# Fitting a minibinder to a LysR substrate-binding domain

The surface this binder covers consists of two helical stretches and an adjoining loop on a LysR substrate-binding domain-containing protein from Pseudomonadota. The binder is a helical miniprotein of 94 residues.

Target sequence: MDVPSPLARLILVPALPAFHARYPDIQIDMGVSDRGVDLIGDNVDCVLRGGQITDQSLIARHVGDLQIGVYVAPSYVERLGAPAHPRELQNTDHCIVGFLSSRTSKIDPLVLCSENERIEITGNYVLAVDDGNAYLEAGLVGLGVIALPNYMAAAHQAVGALIPLFTQWRISPMPLYLAFPPNRHVNAKLRVFIDWIVEVMLQHVPIANNQ

Starting binder: PSEEDLKNYAAVIDVVLKLLEEPGNEEKAKKVLVKGFKKYVSPELAEIYRRIIERNKNKEALEQIVASGPFSNLKPADEEAKKEVEELLKEALS

Predicted structure:
């Protein structure tokens, strides 16, 4: 399978001992990347990804929604203050850490919604990365404001290493999909593994219900 | 930080929030927060937060930091943590 590195580290790999105890004969080869893979061309049995799956030859199961928050390190706040409004990230001394889309090779814009307003921020940056762990680390060292899945931020927030910003604004949750070939190409071991991934992902990143 | 350290820090946060319920306790609340940070979490983060709080000399800045930062994801303090923190903070609270 192929999976984004932070999900592997923080969700899937920690849950694997229980899977191995239930299914000791199933071997798992896990590629970890925030880059897209060609499931057939790279000979991969299934892929876990954020965002919609556009390949109509694949089955895509919705396995959870990543709740996204905006965060900043205290070292950034000491240096530049905490921006009070998302528009302060534009045309000021405030900056972001950029995240390079694997699809476009461009910086993903930060899109925030309140009750009456939607804004899109493209902010200044000194660093852009294409990996979620590097992105988190860049945020932690105070290089800029980051938009991060809440499950990644939780431990850092608990110790004061990340400070949430713009908490009255919302970012659309990122849907997670598990993609794999149609049933005629799925063997019993792959079926068992797919069902386990769905179970684990829904426990950690439940489907949003417009809290 | 160990799980025990984070429980002790949660007890520190409880003390800070109690102090902030009454006006005039802002300096004491700052001292308690910084002391707990240094002891249980990180001397480096504690110094950064101390400078942020001193730069913003009002209750709202301190409350924002406590409500938005480490409070939201800590496991609750247990009775051992409360006892440990009472001893640590004895002079700061007297």

One target stretch offers nonpolar Pro74 and Val77 beside acidic Glu78. The other presents Gln157, Ala158 and Val159, leading into a loop with Gly160, Ile163 and Pro164. Binder helix 3 spans the first stretch and the loop, while helix 4 meets the second.

Each round makes substitutions in the running best, initially the starting binder. All structures and outcomes here are computed predictions, not laboratory measurements.

## Round 1: Leu6→Ala, Ser68→Thr, Asn73→Ser

What comes of trimming two side chains and adding a methyl group to another? The score is about level, so the starting binder stays. In helix 4, Thr68 rests more fully on target Pro164, but Ser73 loses the hydrogen bond to target Gln157. In helix 1, Ala6 gives up a faint contact with target Val159. Gain and losses may cancel.

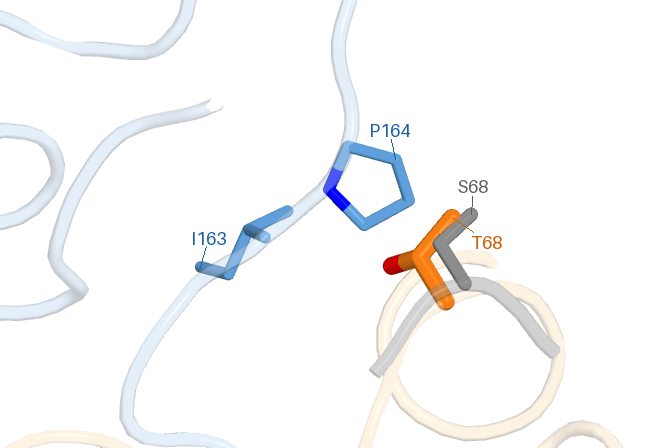
Ser68→Thr beside target Ile163 and Pro164, with the old side chain gray, the new one orange and target residues blue. In every panel, a dashed line is a polar contact in that particular model; the description keeps to bonds found in a majority of the models.

## Round 2: Leu6→Ile, Tyr49→Asn, Ser72→Thr

Can a small amide replace helix 3's tyrosine, alongside two conservative substitutions? The variant is far inferior by the score, with no reliable placement on the target. Tyr49 normally lies against target Pro74, Gly160 and Ile163 and hydrogen-bonds to the Gly160 backbone. Asparagine probably cannot span that distance, though Thr72 might also disturb serine's hydrogen bond to target Gln157.

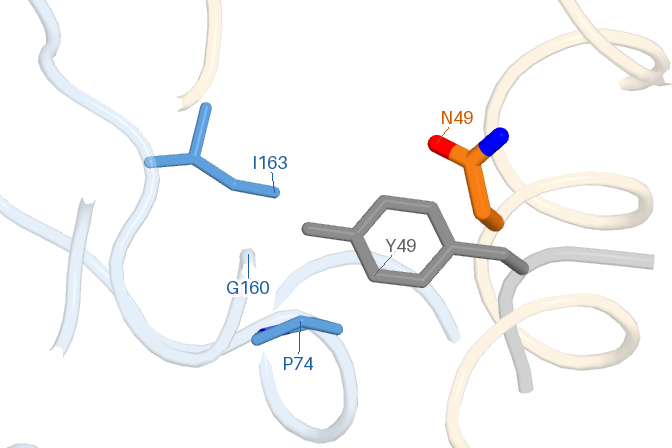
Tyr49→Asn with target Pro74, Gly160 and Ile163.

## Round 3: Arg55→Gln, Ser68→Arg, Leu74→Tyr

What if helix 3 loses an arginine, helix 4 gains one, and the following loop takes a tyrosine? This is computed to be strongly unfavorable, and the docking becomes uncertain. Glutamine may miss Arg55's hydrogen bond to the backbone of target Glu78. Binder Ser68 and Leu74 only graze target Pro164 and Ala158 respectively, so larger replacements could also crowd these edges.

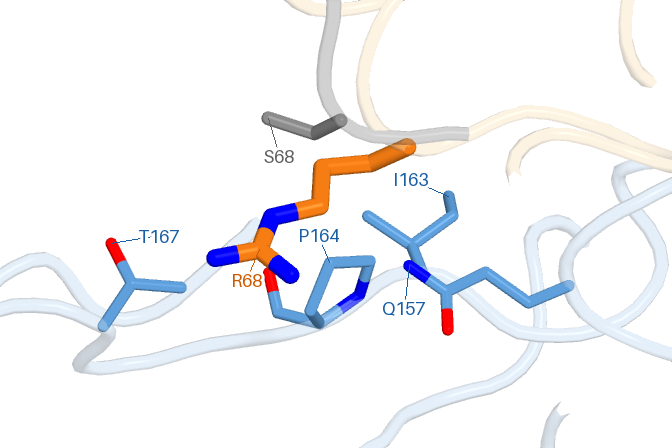
Ser68→Arg overlaid on the earlier pose, near target Gln157, Ile163 and Pro164.

## Round 4: Tyr49→Phe, Ser68→Thr

How much do one hydroxyl fewer and one methyl more matter? The pair is far inferior by the score and yields no trustworthy complex. Phenylalanine keeps the ring but cannot hydrogen-bond to the backbone of target Gly160. Since Thr68 is tolerated in round 1, the missing hydroxyl is the likelier cause.

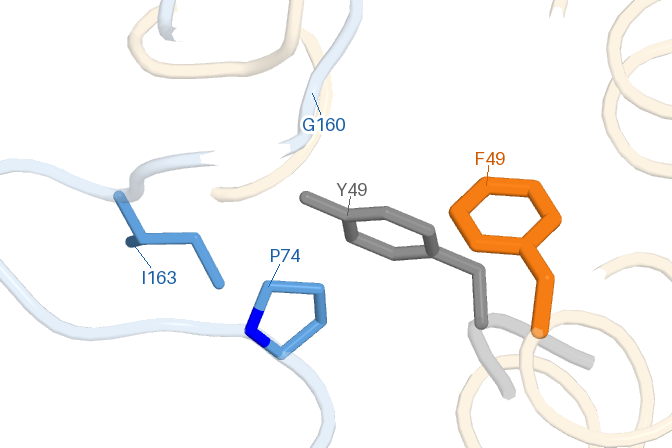
Tyr49→Phe overlaid on the earlier pose, with target Pro74, Gly160 and Ile163.

## Round 5: Arg51→Leu, Pro70→Ile

Do branched nonpolar side chains suit helices 3 and 4 here? They are computed to be highly unfavorable, leaving the binder's position unresolved. Leucine cannot reproduce Arg51's salt bridge to target Glu78, and isoleucine reshapes the spot where Pro70 meets target Val159 and Gly160. Either could be responsible.

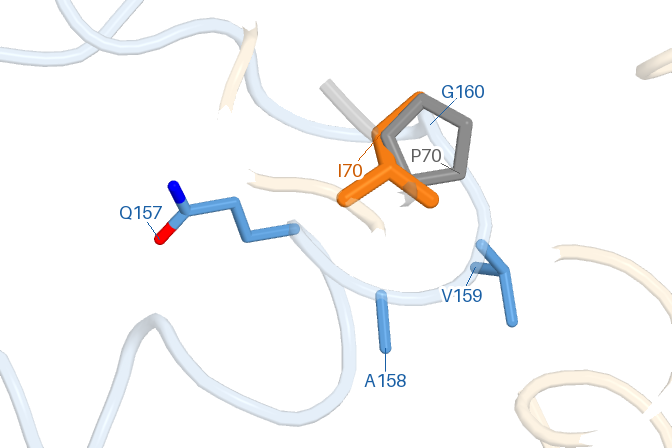
Pro70→Ile overlaid on the earlier pose, along target Gln157 to Gly160.

## Round 6: Tyr9→His, Glu60→Tyr, Pro70→Ala

How does a smaller residue at 70 fare, with new rings in helices 1 and 4? By the score it is far inferior, and no dependable arrangement emerges. Binder Tyr9 and Glu60 have no lasting target contact, which suggests that losing proline's fit against target Val159 and Gly160 matters. Effects on the binder's own fold remain possible.

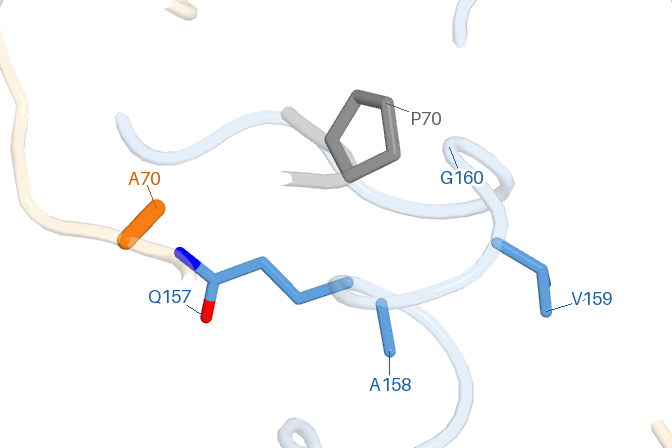
Pro70→Ala overlaid on the earlier pose, along target Gln157 to Gly160.

## Round 7: Ile48→Met, Ser68→Glu, Asn73→Lys

What about a flexible side chain in helix 3 and two charges in helix 4? The set is computed to be strongly unfavorable, without a credible docking. It alters Ile48's packing against target Pro74, Ser75 and Glu78, and replaces the amide bonded to target Gln157. The charges may be costly beside a largely uncharged patch.

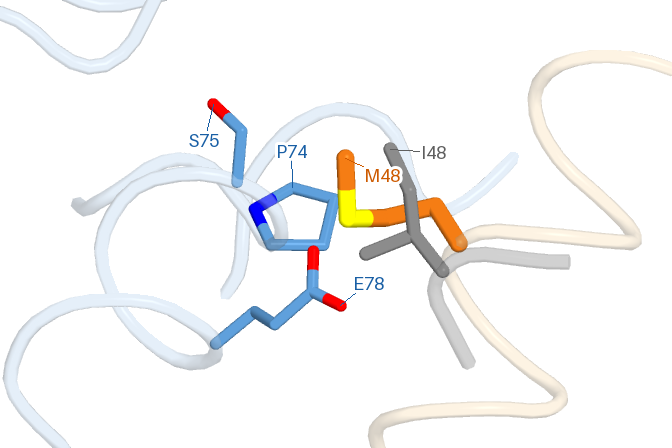
Ile48→Met overlaid on the earlier pose, with target Pro74, Ser75 and Glu78.

## Round 8: Phe37→Leu, Arg51→Leu, Arg55→Val

Can two helix 3 arginines turn nonpolar while helix 2 loses a ring? The result is far inferior by the score, and its placement is unreliable. Both arginines engage target Glu78, through its side chain and its backbone, so that residue is probably left without polar partners. Binder Phe37 only brushes target Val159.

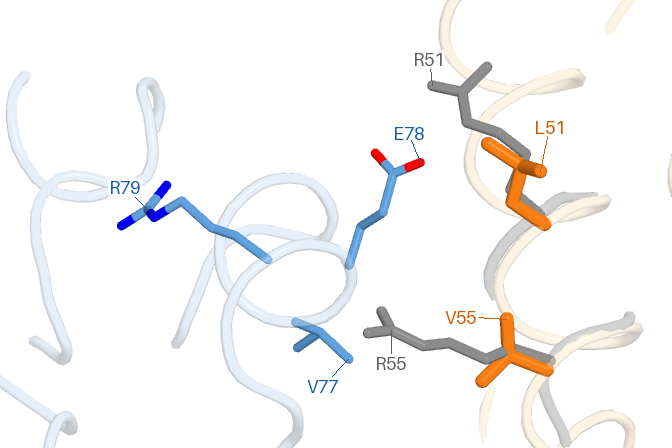
Arg55→Val and Arg51→Leu overlaid on the earlier pose, near target Val77, Glu78 and Arg79.

## Round 9: Leu45→Met, Arg51→Ala

What follows from lengthening one helix 3 side chain and shortening another? The combination is computed to be very unfavorable, with no settled complex. Methionine may upset Leu45's fit against target Ala161, and alanine removes the salt bridge to target Glu78. Every variant so far lacking Arg51 fares badly, although none changes it alone.

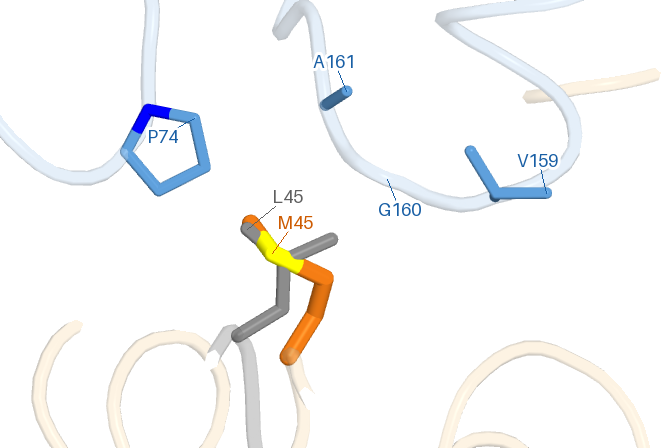
Leu45→Met with target Pro74, Val159, Gly160 and Ala161.

## Round 10: Val41→Met, Ser68→Val, Ser72→Asp

Is there room for more bulk in helices 2 and 4, plus an acid? The design is far inferior by the score and cannot be placed with confidence. Methionine may be too long where Val41 meets target Val159. Aspartate, unlike Ser72, cannot donate a hydrogen bond, which might spoil the pairing with target Gln157.

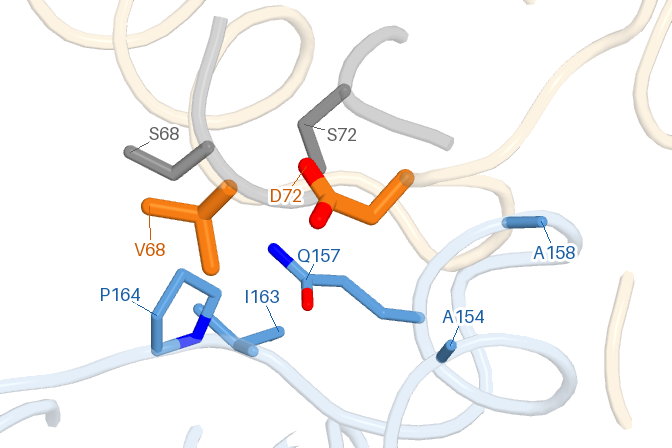
Ser68→Val and Ser72→Asp overlaid on the earlier pose, near target Gln157, Ala158 and Pro164.

## Round 11: Ile52→Met, Gly69→Asn, Asn73→Leu

Suppose helix 3 takes a methionine, and helix 4 an amide and a leucine? This is computed to be strongly unfavorable, and the interface is left undefined. Branched Ile52 nestles against target Pro74, Val77 and Glu78, a fit methionine may not match. Gly69 lies close to target Gln157 and may lack room for a side chain, while Leu73 forfeits a hydrogen bond to that residue.

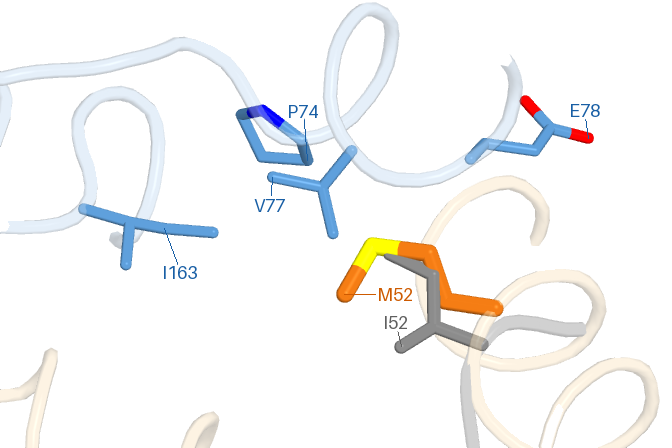
Ile52→Met with target Pro74, Val77, Glu78 and Ile163.

## Round 12: Asn8→Ala, Tyr9→Phe, Asn73→Val

What happens when helices 1 and 4 shed polar groups? The variant is superior by the score and becomes the running best, carrying all three substitutions forward. Val73 exchanges the hydrogen bond to target Gln157 for packing against Gln157 and Ala158. Phe9 now skims the same alanine, while Ala8 makes no stable target contact. A compact nonpolar group plausibly suits this surface, though valine's share is not isolated.

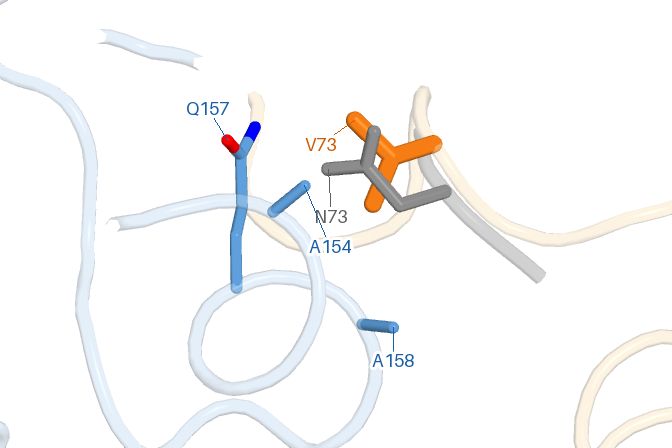
Asn73→Val with target Ala154, Gln157 and Ala158.

## Round 13: Ile48→Met, Arg50→Lys, Pro70→Met

How do two methionines and an exchange of basic residues compare with this new design? They are computed to be favorable, and all three join the running best. Met48 reaches target Ser75 as well as Pro74. Where Pro70 now rests on target Pro164, Met70 covers Gly160, Ile163 and Pro164 and makes a backbone hydrogen bond to Gln157. Binder Phe71 gains contact with target Ala158, and Lys50 stays off the interface.

Methionine may follow the target loop better than the isoleucine or alanine tried at 70, although the background differs. Met48's presence here also suggests that its companions cause round 7's decline.

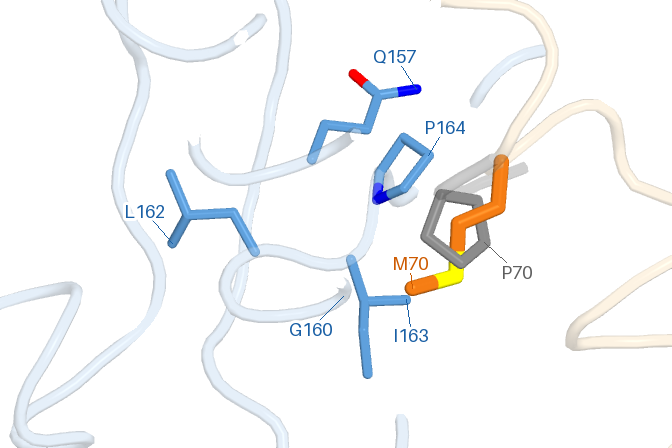
Pro70→Met with target Gln157, Gly160, Ile163 and Pro164.

## Round 14: Phe9→Leu, Val41→Ala, Ile52→Gln

Can two nonpolar residues shrink while a third turns polar? The variant is far inferior by the score, lacks a convincing placement and is set aside. Glutamine brings an amide to where Ile52 covers nonpolar target Pro74 and Val77, and alanine offers less than Val41 to target Val159. Lost hydrophobic packing is a likely explanation.

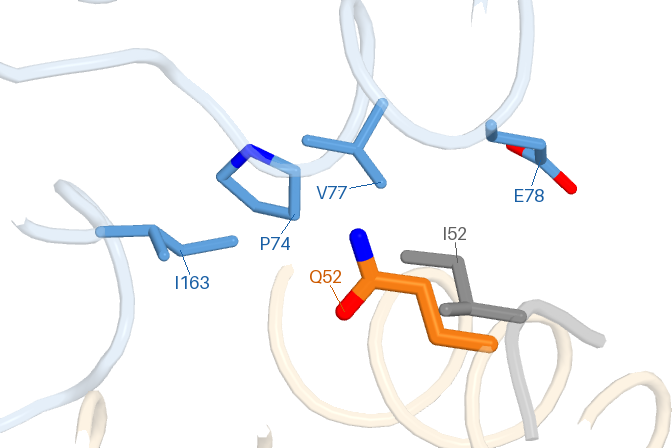
Ile52→Gln overlaid on the earlier pose, with target Pro74, Val77 and Glu78.

## Round 15: Phe71→Arg, Leu93→Phe

What if helix 4 trades a ring for a charge while helix 5 gains a ring? The pair is computed to be favorable, and both are kept. Phe71's packing against target Ala158 and Gly160 disappears, and neither new residue holds a target contact.

Elsewhere, binder Phe37 meets target Gly160, Val66 meets target Ile163, and Gly69 makes a backbone hydrogen bond to target Gln157 as Met70 loses its own. At target Glu78, Arg51's packing and Arg55's bond to the backbone are lost. The interface seems to resettle, but these contacts do not clearly explain the gain.

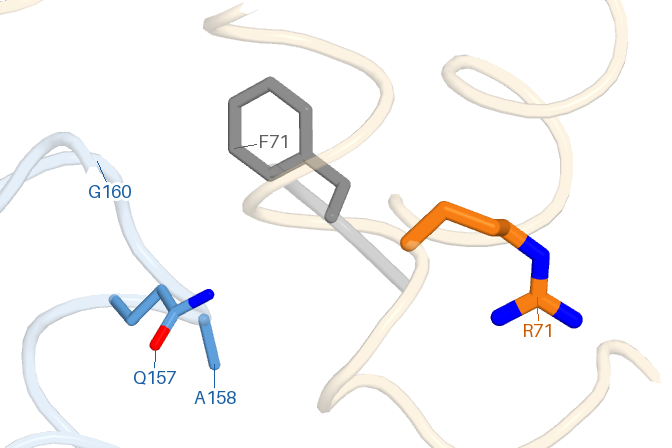
Phe71→Arg with target Gln157, Ala158 and Gly160.

## The resulting binder

The overall best combines the substitutions of rounds 12, 13 and 15. It is far superior to the start by the score, and its interface is predicted with confidence.

Final binder: PSEEDLKAFAAVIDVVLKLLEEPGNEEKAKKVLVKGFKKYVSPELAEMYKRIIERNKNKEALEQIVASGMRSVLKPADEEAKKEVEELLKEAFS

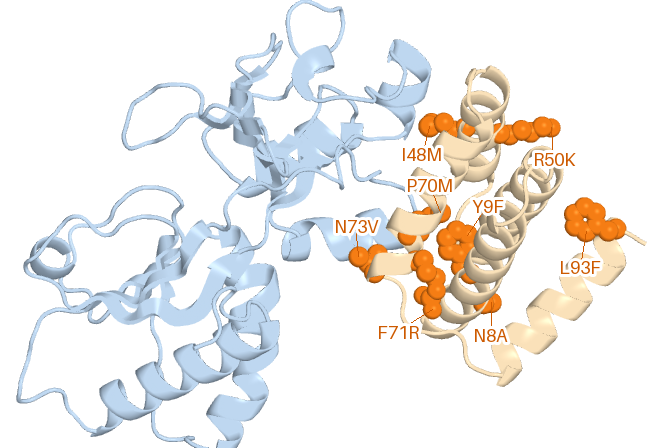
The final complex, with the target pale blue, the binder pale orange and side chains that differ from the start as orange spheres.

## What this target wants from a binder

Along binder helix 3, the predictions favor tyrosine at 49, with its ring against target Pro74 and Ile163 and a hydrogen bond to the Gly160 backbone. They favor nonpolar Met48 and Ile52 over target Pro74, and arginines at 51 and 55, both of which end in salt bridges with target Glu78.

Around target Gln157 to Gly160, they favor nonpolar cover from binder Phe37, Val41, Met70, Val73 and Leu74, with small Gly69 and Ser72 supplying hydrogen bonds to Gln157.

Because substitutions always come in groups, the warnings are inferences. The predictions argue against removing the binder's Tyr49 hydroxyl, neutralizing Arg51 or Arg55, replacing branched Val41 or Ile52, and placing charges at 68, 72 or 73.